Substitutions in an antibody Fv designed against a Rieske protein

Target, a Rieske (2Fe-2S) protein from Desulfuromonadia: MEKHPQTRRTFITTLAMLLASGGVLVRYLLPRTSRERRVLVRADITDIPVNGALVFKTERVALMRTENRFSALSLVCTHLGCTVNVTENSLACPCHGSIFDRQGAVIKGPAGRALSRLEWTEQDGIITVYRS

Starting Fv: VH: EVQLQESGPSLVKPSQTLSLTCSVTGDSITSDSWSWIRKFPGNKLEYMGYIDPDGKTYYHPSLKSRISITRDTSKNQYYLQLNSVTTEDTATYYCARIEPGYWGQGTSVTVSS VL: DIVLTQSPATLSVTPGDSVSLSCRASQSIDDFLHWYQQKSHESPRLLIKYASTLASGIPSRFSGSGSGTDFTLSINSVETEDFGMYFCQQVYELPFTFGGGTKLEIK

The predicted pose of the binder on its target:
């Protein structure tokens, strides 16, 4: 009267369920190890001019505003990395004369690629911009 | 309101130069960049290049050896020249402002003996 | 060059149907994508700019979504004037490129 095959199956099944349950618990209990987003700048929404921009020259970031829509642009020129200046209707690189539209697309070279968009969030009237 | 209108020949012989004019009204051509775009039979679109406010140009690398985009600011016109055309240059040619949404009506050009 | 692949090549629908047109980029282009409509014997008409912004004068039944490599143009309740060709264009990197188009046709 030997239940060796059934006892082995029960042991293996029980072990598998414990490992699966442990895996699920670890997944839920372990802190997420995704890269923490580095904050570049924070700004009060009220400081961002309507249909204008708030510029952070040191961080090389512009917060663009069209009515109540916002975007964050890197001011690093995609040609050779000079700091782009925000003008009334565009963004202009002073080094070699590249121009980008308010969304960051190239409208005049020598730059050939759009300005980088930066991730941002809004909470309680504060916009936080992150390095990607 | 900005409007663009292409003009030029509808038939060009192989090995000749295709020359087109874009007449712009409603804005100065020195205030933006202005493009040429073409659509081949079979609905394939190709961005050919642009001329910028300073008169400098960008050309698609595949066309660089034979394309020229120029302008006359006193007439508010800009131009396309495409040298040494072949039947593969048969297309509808559009002028367009680099800002999206501003296109001419297009002009059909056939390259044939 | 950045390749844009549009699918399906042809989409046959009845007025009143809702449809989705796909554009896939060969690399990430963020949201630097425009949608155009072109009817026979007309120039391209801008529908959507920057993936999701409705162009001025375009009916709200048109909408755009997506970012990175996968983009969708949606038409909610197709009307008879909507039949024609639809193109996507990337403006992320020169040379700017267009998709091969989707033909929206009746039936």
């Amino acid at each position: 009267m030997e239940k060796h095959p059934q006892t082995r199956r029960t042991f293996i099944t029980t072990l598998a369920m414990l490992l699966a349950s442990g895996g699920v618990l670890v997944r839920y209990l372990l802190p997420r190890t995704s890269r923490e987003r580095r904050v570049l700048v924070r700004a009060d929404i009220t400081d961002i001019p309507v249909n204008g921009a708030l510029v952070f020259k040191t961080e090389r970031v512009a917060l663009m505003r069209t009515e109540n829509r916002f975007s964050a642009l890197s001011l690093v020129c995609t040609h050779l990395g000079c700091t782009v200046n925000v003008t009334e209707n565009s963004l202009a690189c002073p080094c070699h004369g590249s121009i980008f539209d308010r969304q960051g697309a190239v409208i005049k070279g020598p730059a050939g690629r759009a300005l980088s968009r930066l991730e941002w969030t809004e909470q309680d009237g504060i916009i936080t911009v992150y390095r990607s | 309101e900005v409007q663009l209108q292409e003009s030029g020949p509808s038939l060009v012989k192989p090995s000749q130069t295709l020359s087109l004019t874009c007449s712009v009204t409603g804005d100065s051509i020195t205030s933006d960049s202005w493009s040429w775009i073409r659509k081949f039979p079979g609905n394939k679109l190709e961005y050919m290049g642009y001329i910028d406010p300073d008169g400098k140009t960008y050309y698609h690398p595949s066309l660089k050896s034979r394309i020229s985009i120029t302008r006359d600011t006193s007439k508010n016109q800009y131009y396309l020249q495409l040298n040494s055309v072949t039947t593969e240059d048969t297309a509808t040619y559009y002028c367009a402002r680099i800002e999206p949404g501003y296109w001419g009506q297009g002009t059909s050009v056939t390259v044939s003996s | 060059d950045i390749v844009l692949t549009q699918s399906p090549a042809t989409l046959s629908v009845t007025p009143g149907d809702s449809v989705s047109l796909s554009c896939r980029a060969s690399q990430s282009i963020d949201d630097f994508l425009h949608w155009y409509q072109q009817k026979s014997h007309e120039s391209p008409r801008l529908l959507i700019k920057y993936a999701s912004t409705l162009a001025s004068g375009i009916p709200s039944r048109f909408s755009g979504s997506g970012s990175g490599t996968d983009f969708t143009l949606s038409i909610n309740s197709v009307e008879t004037e909507d039949f024609g060709m639809y193109f996507c264009q990337q403006v992320y990197e020169l040379p700017f490129t267009f998709g091969g188009g989707t033909k929206l046709e009746i039936k």

Numbering is sequential along each chain and follows no antibody scheme. Binder residues carry VH or VL, and unprefixed residues belong to the target. The structures are computed, and each effect on binding is a prediction drawn from the modelled interface, with nothing measured.

The site is mostly loop, spanning target D101 to R117, with R69 and L73 contributed by strands. VH meets I107, K108 and G109, while VL covers D101, Q103 to A105, G112 to A114 and R117. Each trial modifies the best design so far, called the template, and is compared with it.

Trial 1. Carrying VL F32->Y, the binder is predicted to attach much less firmly. This CDR-L1 phenylalanine lies against G104, A105, A114 and R117. Tyrosine keeps those contacts and adds hydrogen bonds to the backbone of Q103 and L115, so the contacts do not explain the loss. The starting design remains the template.

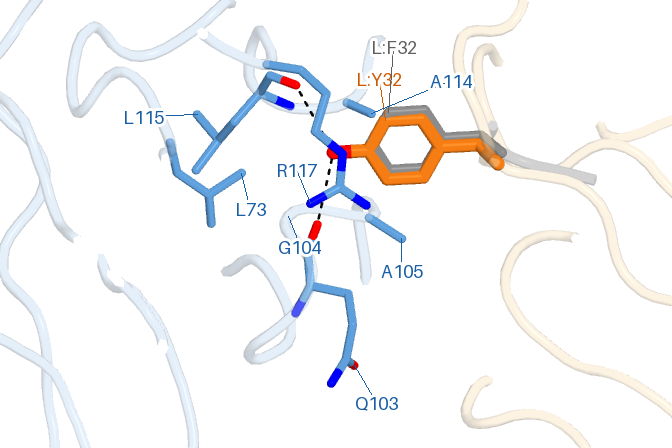
VL F32->Y, with the old side chain gray, the new one orange, and target L73, Q103, G104, A105, A114, L115 and R117 blue. Dashes in these pictures mark polar contacts in a single prediction; the text counts only contacts that most of the models share.

Trial 2. Predicted binding after VL D30->Y + VL F32->Y is stronger. In CDR-L1, VL D30 only grazes R117, whereas VL Y30 rests against both S116 and R117. VL Y32 makes the same backbone hydrogen bonds as in trial 1, and VL Y92 gains packing against A114. The two trials differ only by VL D30->Y, which therefore helps in this background, probably through its broader contact surface. Both substitutions enter the template.

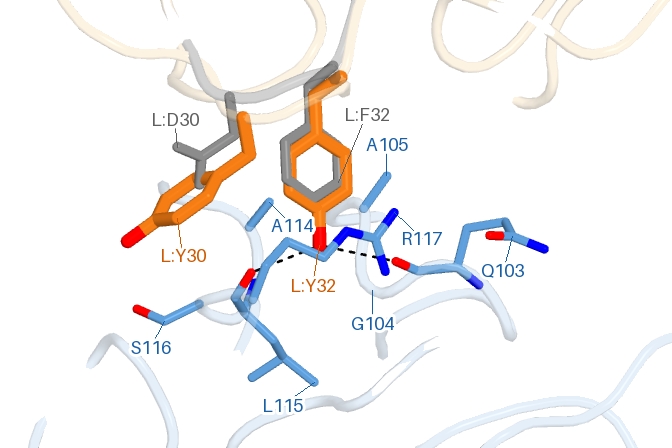
VL D30->Y + VL F32->Y with target Q103 to A105 and A114 to R117.

Trial 3. Next is VH S33->F, which is expected to hurt binding severely. This CDR-H1 serine hydrogen-bonds to the backbone of I107. Phenylalanine cannot make that bond and may be too bulky so close to the loop, although the variant has no reliable modelled position to confirm this. The template stands.

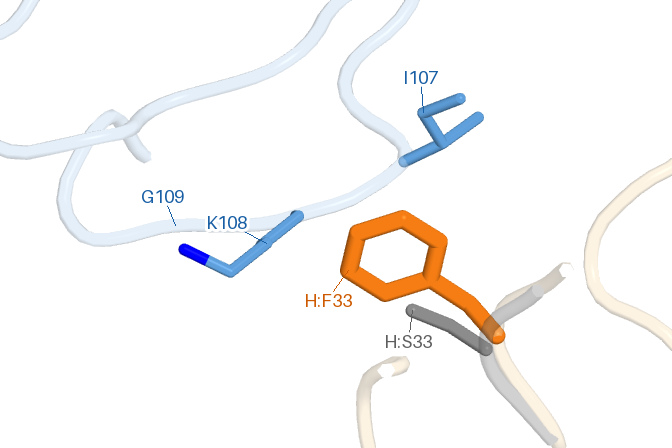
VH S33->F, overlaid on the template's pose, with target I107, K108 and G109.

Trial 4. The VL E93->P change seems, in the model, to hurt greatly. The CDR-L3 glutamate forms a salt bridge with R113, and its neighbours VL Y92 and VL L94 hydrogen-bond to the target, backbone to backbone. The variant cannot be placed with confidence. Proline removes the charge and may also distort this backbone pairing. Glutamate stays.

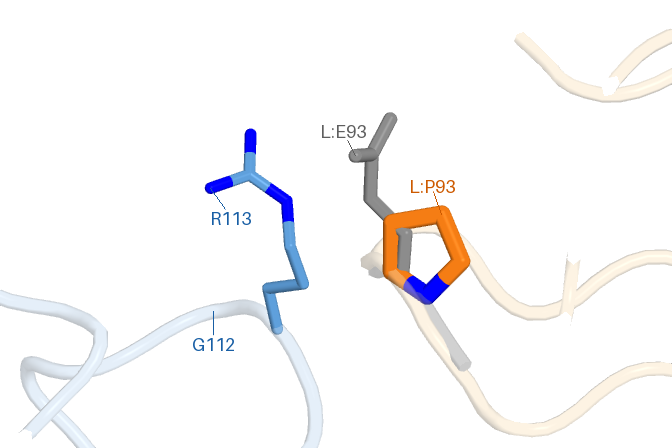
VL E93->P, overlaid on the template's pose, with target G112 and R113.

Trial 5. When VH I98->W + VL Y30->F is introduced into the template, computed binding is sharply weakened. VH I98, in CDR-H3, packs against I107, and VL Y30 against S116 and R117. No dependable arrangement emerges for the variant. Tryptophan may crowd I107, but its effect cannot be separated from the loss of the tyrosine hydroxyl. Neither substitution is kept.

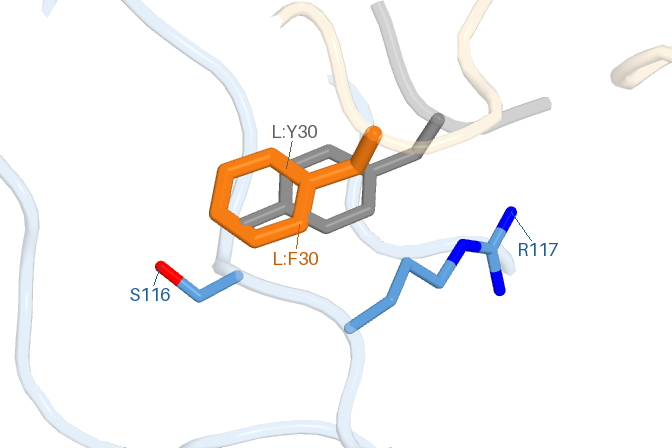
VL Y30->F with target S116 and R117.

Trial 6. For predicted binding, VL T53->E is largely inconsequential. The CDR-L2 threonine scarcely reaches R69, while the longer glutamate lies against it and forms a salt bridge. The new ion pair may only repay the cost of taking water away from the two charges. The template keeps threonine.

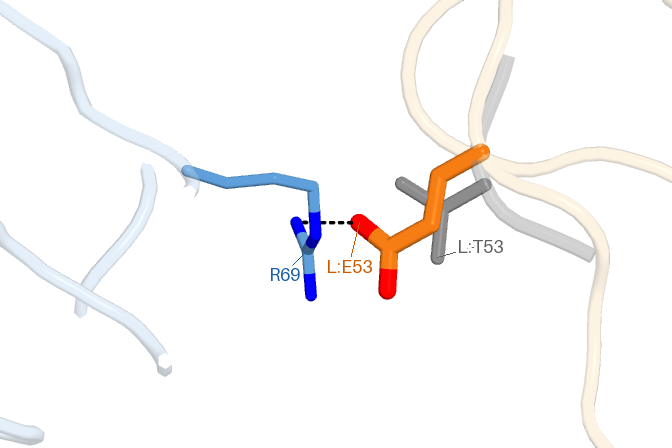
VL T53->E with target R69.

Trial 7. Carrying VL D31->E, the binder is expected to attach less firmly. Either acid at this CDR-L1 position forms a salt bridge with R117, but with glutamate the adjacent VL Y30 loses its contact with S116. The extra methylene may shift the local packing. Aspartate is retained.

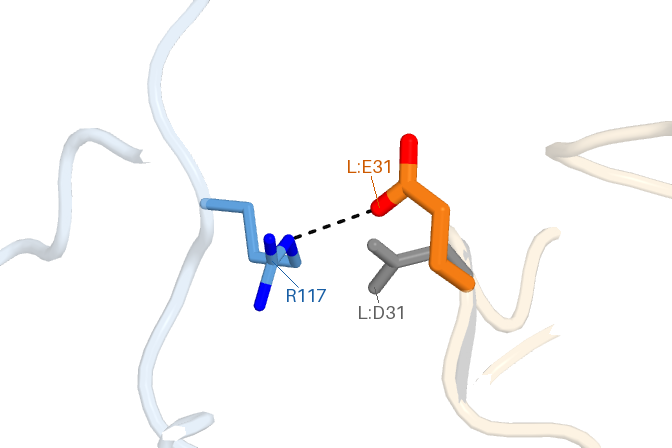
VL D31->E with target R117.

Trial 8. Modelled binding after VH S33->Y is far weaker, and the variant's position on the target is uncertain. Tyrosine has a hydroxyl, as serine does, but carries it much farther from the main chain, probably too far to preserve the hydrogen bond to I107. The template is unchanged.

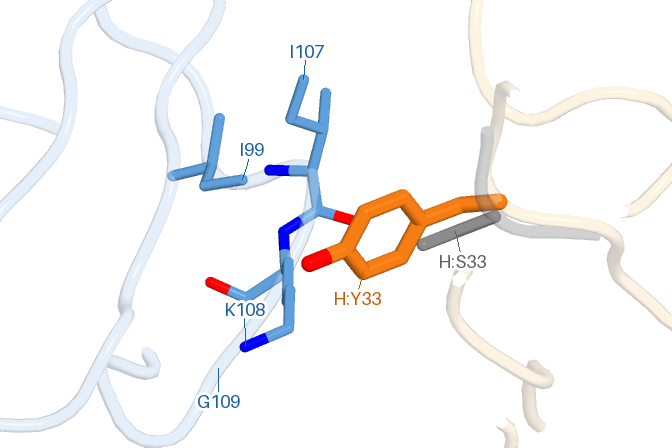
VH S33->Y, overlaid on the template's pose, with target I99, I107, K108 and G109.

Trial 9. Consider VL Y30->K, which is predicted to hurt binding badly. The ring that covers S116 and R117 is gone, and the model settles on no trustworthy complex. Lysine offers no flat surface, and its positive charge may repel R117. Tyrosine stays.

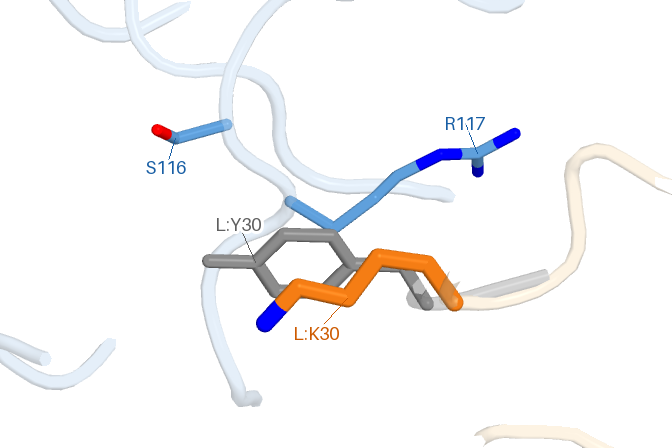
VL Y30->K with target S116 and R117.

Trial 10. The VL F96->Y change seems to help predicted binding. Both rings at this CDR-L3 position make only marginal contact with V106, so the target contacts leave the gain unexplained. The added hydroxyl might influence how the binder's own loops sit. The substitution joins the template.

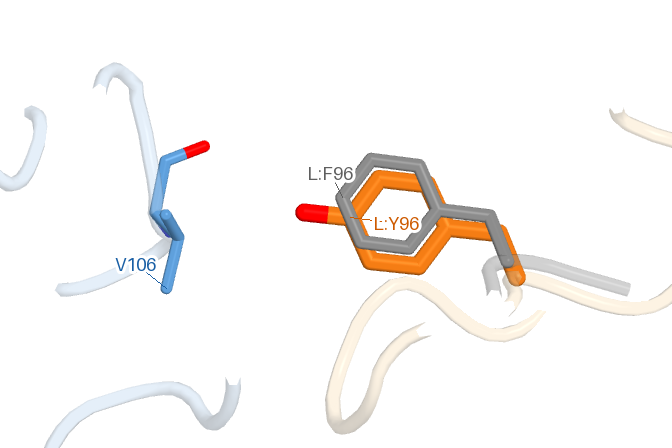
VL F96->Y with target V106.

Trial 11. When VH E99->G is introduced into the template, computed binding is improved. Neither residue at this CDR-H3 position touches the target consistently, which suggests an indirect effect. Glycine may let the loop adjust around VH I98, or removing the acid may ease repulsion from target D101. The substitution is carried forward.

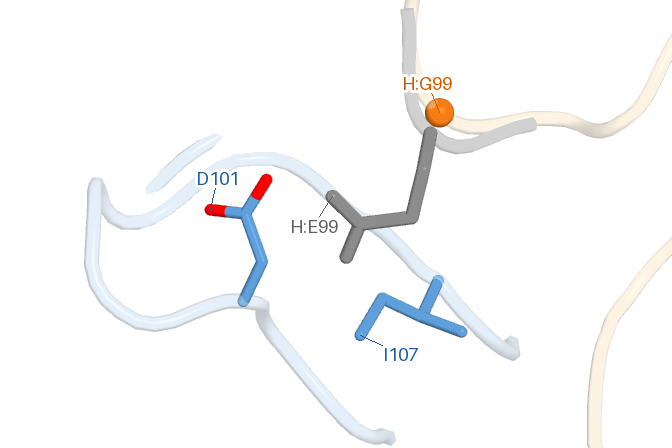
VH E99->G with target D101 and I107.

Trial 12. For modelled binding, VH S33->R is very harmful. Arginine keeps a hydrogen bond to the I107 backbone, adds one to the V106 backbone and packs against both residues. However, VH Y50 loses its hydrogen bond to G109, VH D52 its contact with K108, and VH I98 its contact with I107. The long side chain appears to gain its contacts by displacing its neighbours. Serine is retained.

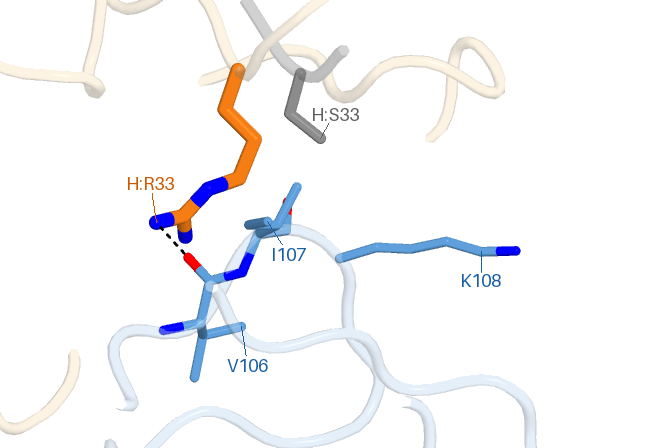
VH S33->R with target V106, I107 and K108.

Trial 13. Carrying VH S33->I + VL Y32->E, the binder is predicted to attach far less firmly, and its placement is unresolved. Isoleucine lacks the hydroxyl that serine offers I107. Glutamate replaces a tyrosine that hydrogen-bonds to Q103 and L115 and nestles among G104, A105, A114, L115 and R117. Either change could be responsible, and both are discarded.

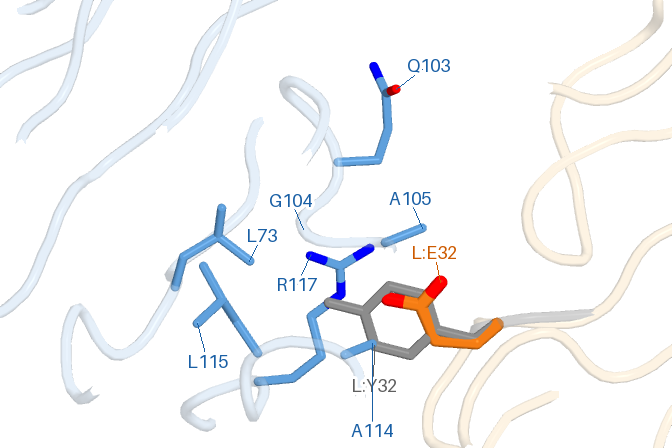
VL Y32->E, overlaid on the template's pose, with target L73, Q103 to A105, A114, L115 and R117.

Trial 14. Computed binding after VH D52->V is much weaker. This CDR-H2 aspartate lies against K108, and the variant yields no reliable structure of the complex. Branched, nonpolar valine may fit poorly here or weaken the acidic surroundings that suit the lysine. The template keeps aspartate.

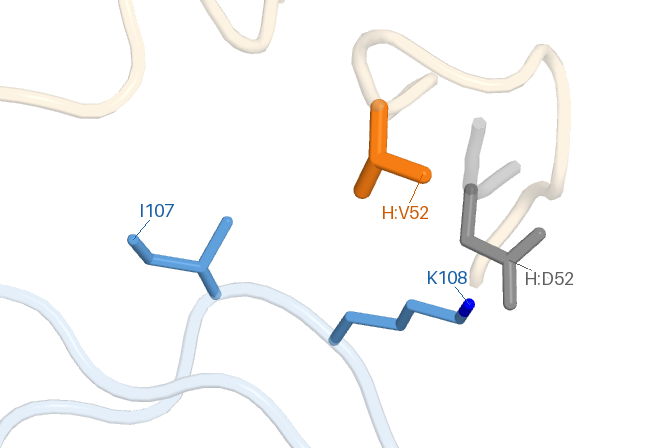
VH D52->V with target I107 and K108.

Trial 15. Next is VH D54->E, which leaves predicted binding about the same. Both acids at this CDR-H2 position pack against K108 and form a salt bridge with it. The flexible lysine can presumably accommodate the added length. The substitution is not adopted.

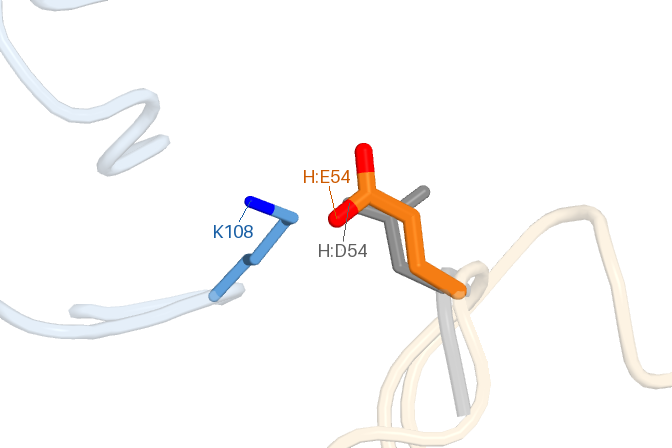
VH D54->E with target K108.

Trial 16. The VL Y30->F + VL Y50->H change seems to hurt greatly in the model. VL F30 preserves the packing against S116 and R117. In CDR-L2, VL H50 still meets Q103 but loses the tyrosine's hydrogen bond to D101 and its contact with A105. This points to the shorter histidine as the likelier cause, although neither substitution is tested alone. Both are dropped.

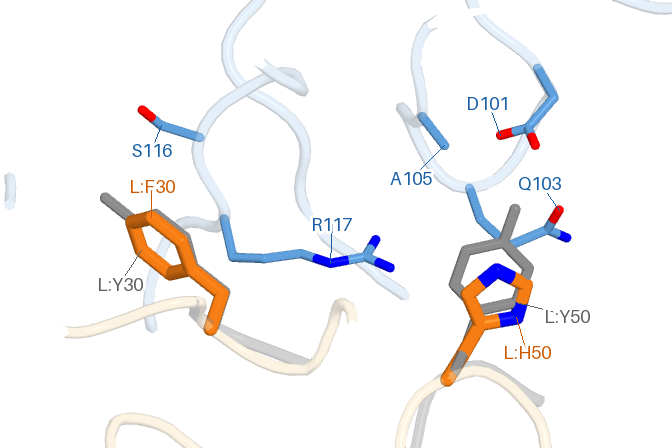
VL Y30->F + VL Y50->H with target D101, Q103, A105, S116 and R117.

The best design overall is the template from trial 11, carrying VH E99->G + VL D30->Y + VL F32->Y + VL F96->Y. It is predicted to bind far better than the starting Fv, and its interface is modelled with confidence.

Final Fv: VH: EVQLQESGPSLVKPSQTLSLTCSVTGDSITSDSWSWIRKFPGNKLEYMGYIDPDGKTYYHPSLKSRISITRDTSKNQYYLQLNSVTTEDTATYYCARIGPGYWGQGTSVTVSS VL: DIVLTQSPATLSVTPGDSVSLSCRASQSIYDYLHWYQQKSHESPRLLIKYASTLASGIPSRFSGSGSGTDFTLSINSVETEDFGMYFCQQVYELPYTFGGGTKLEIK

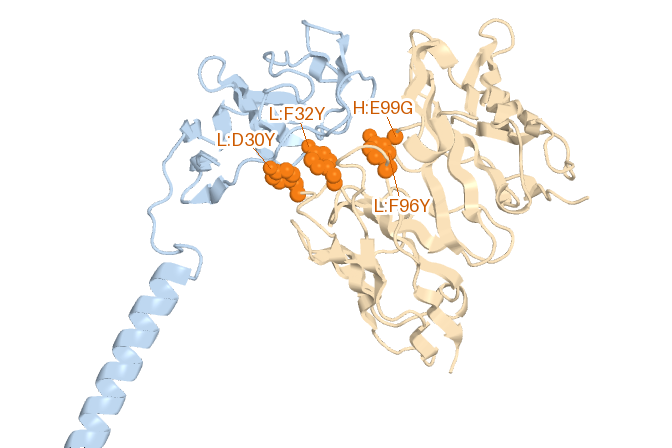
The whole final complex, with the target pale blue, the binder pale orange and the side chains that differ from the start as orange spheres.

Against this target, the predictions favor aromatic side chains laid along the loop and acids beside its basic residues. Around R117, they favor VL Y30 and VL Y32 together, with the short acid VL D31 between them; tyrosine at VL 32 without its partner is strongly disfavored. VL Y50 reaches D101, while VL Y92 and VL L94 pair with the target backbone on either side of VL E93, which meets R113. Along I107 to G109, the modelled interface rests on a small polar VH S33, a hydrogen-bonding VH Y50, an aliphatic VH I98 and acids at VH 52 and VH 54, the latter of either length. VL Y96 and VH G99 are also favored despite little or no direct contact.

The predictions argue against bulky residues at VH 33, valine at VH 52, lysine at VL 30, glutamate at VL 31 and proline at VL 93. Tryptophan at VH 98, isoleucine at VH 33, glutamate at VL 32 and histidine at VL 50 are suspect, but appear only in pairs of substitutions. An added hydrogen bond or salt bridge does not by itself improve predicted binding here, particularly when neighbouring contacts are lost.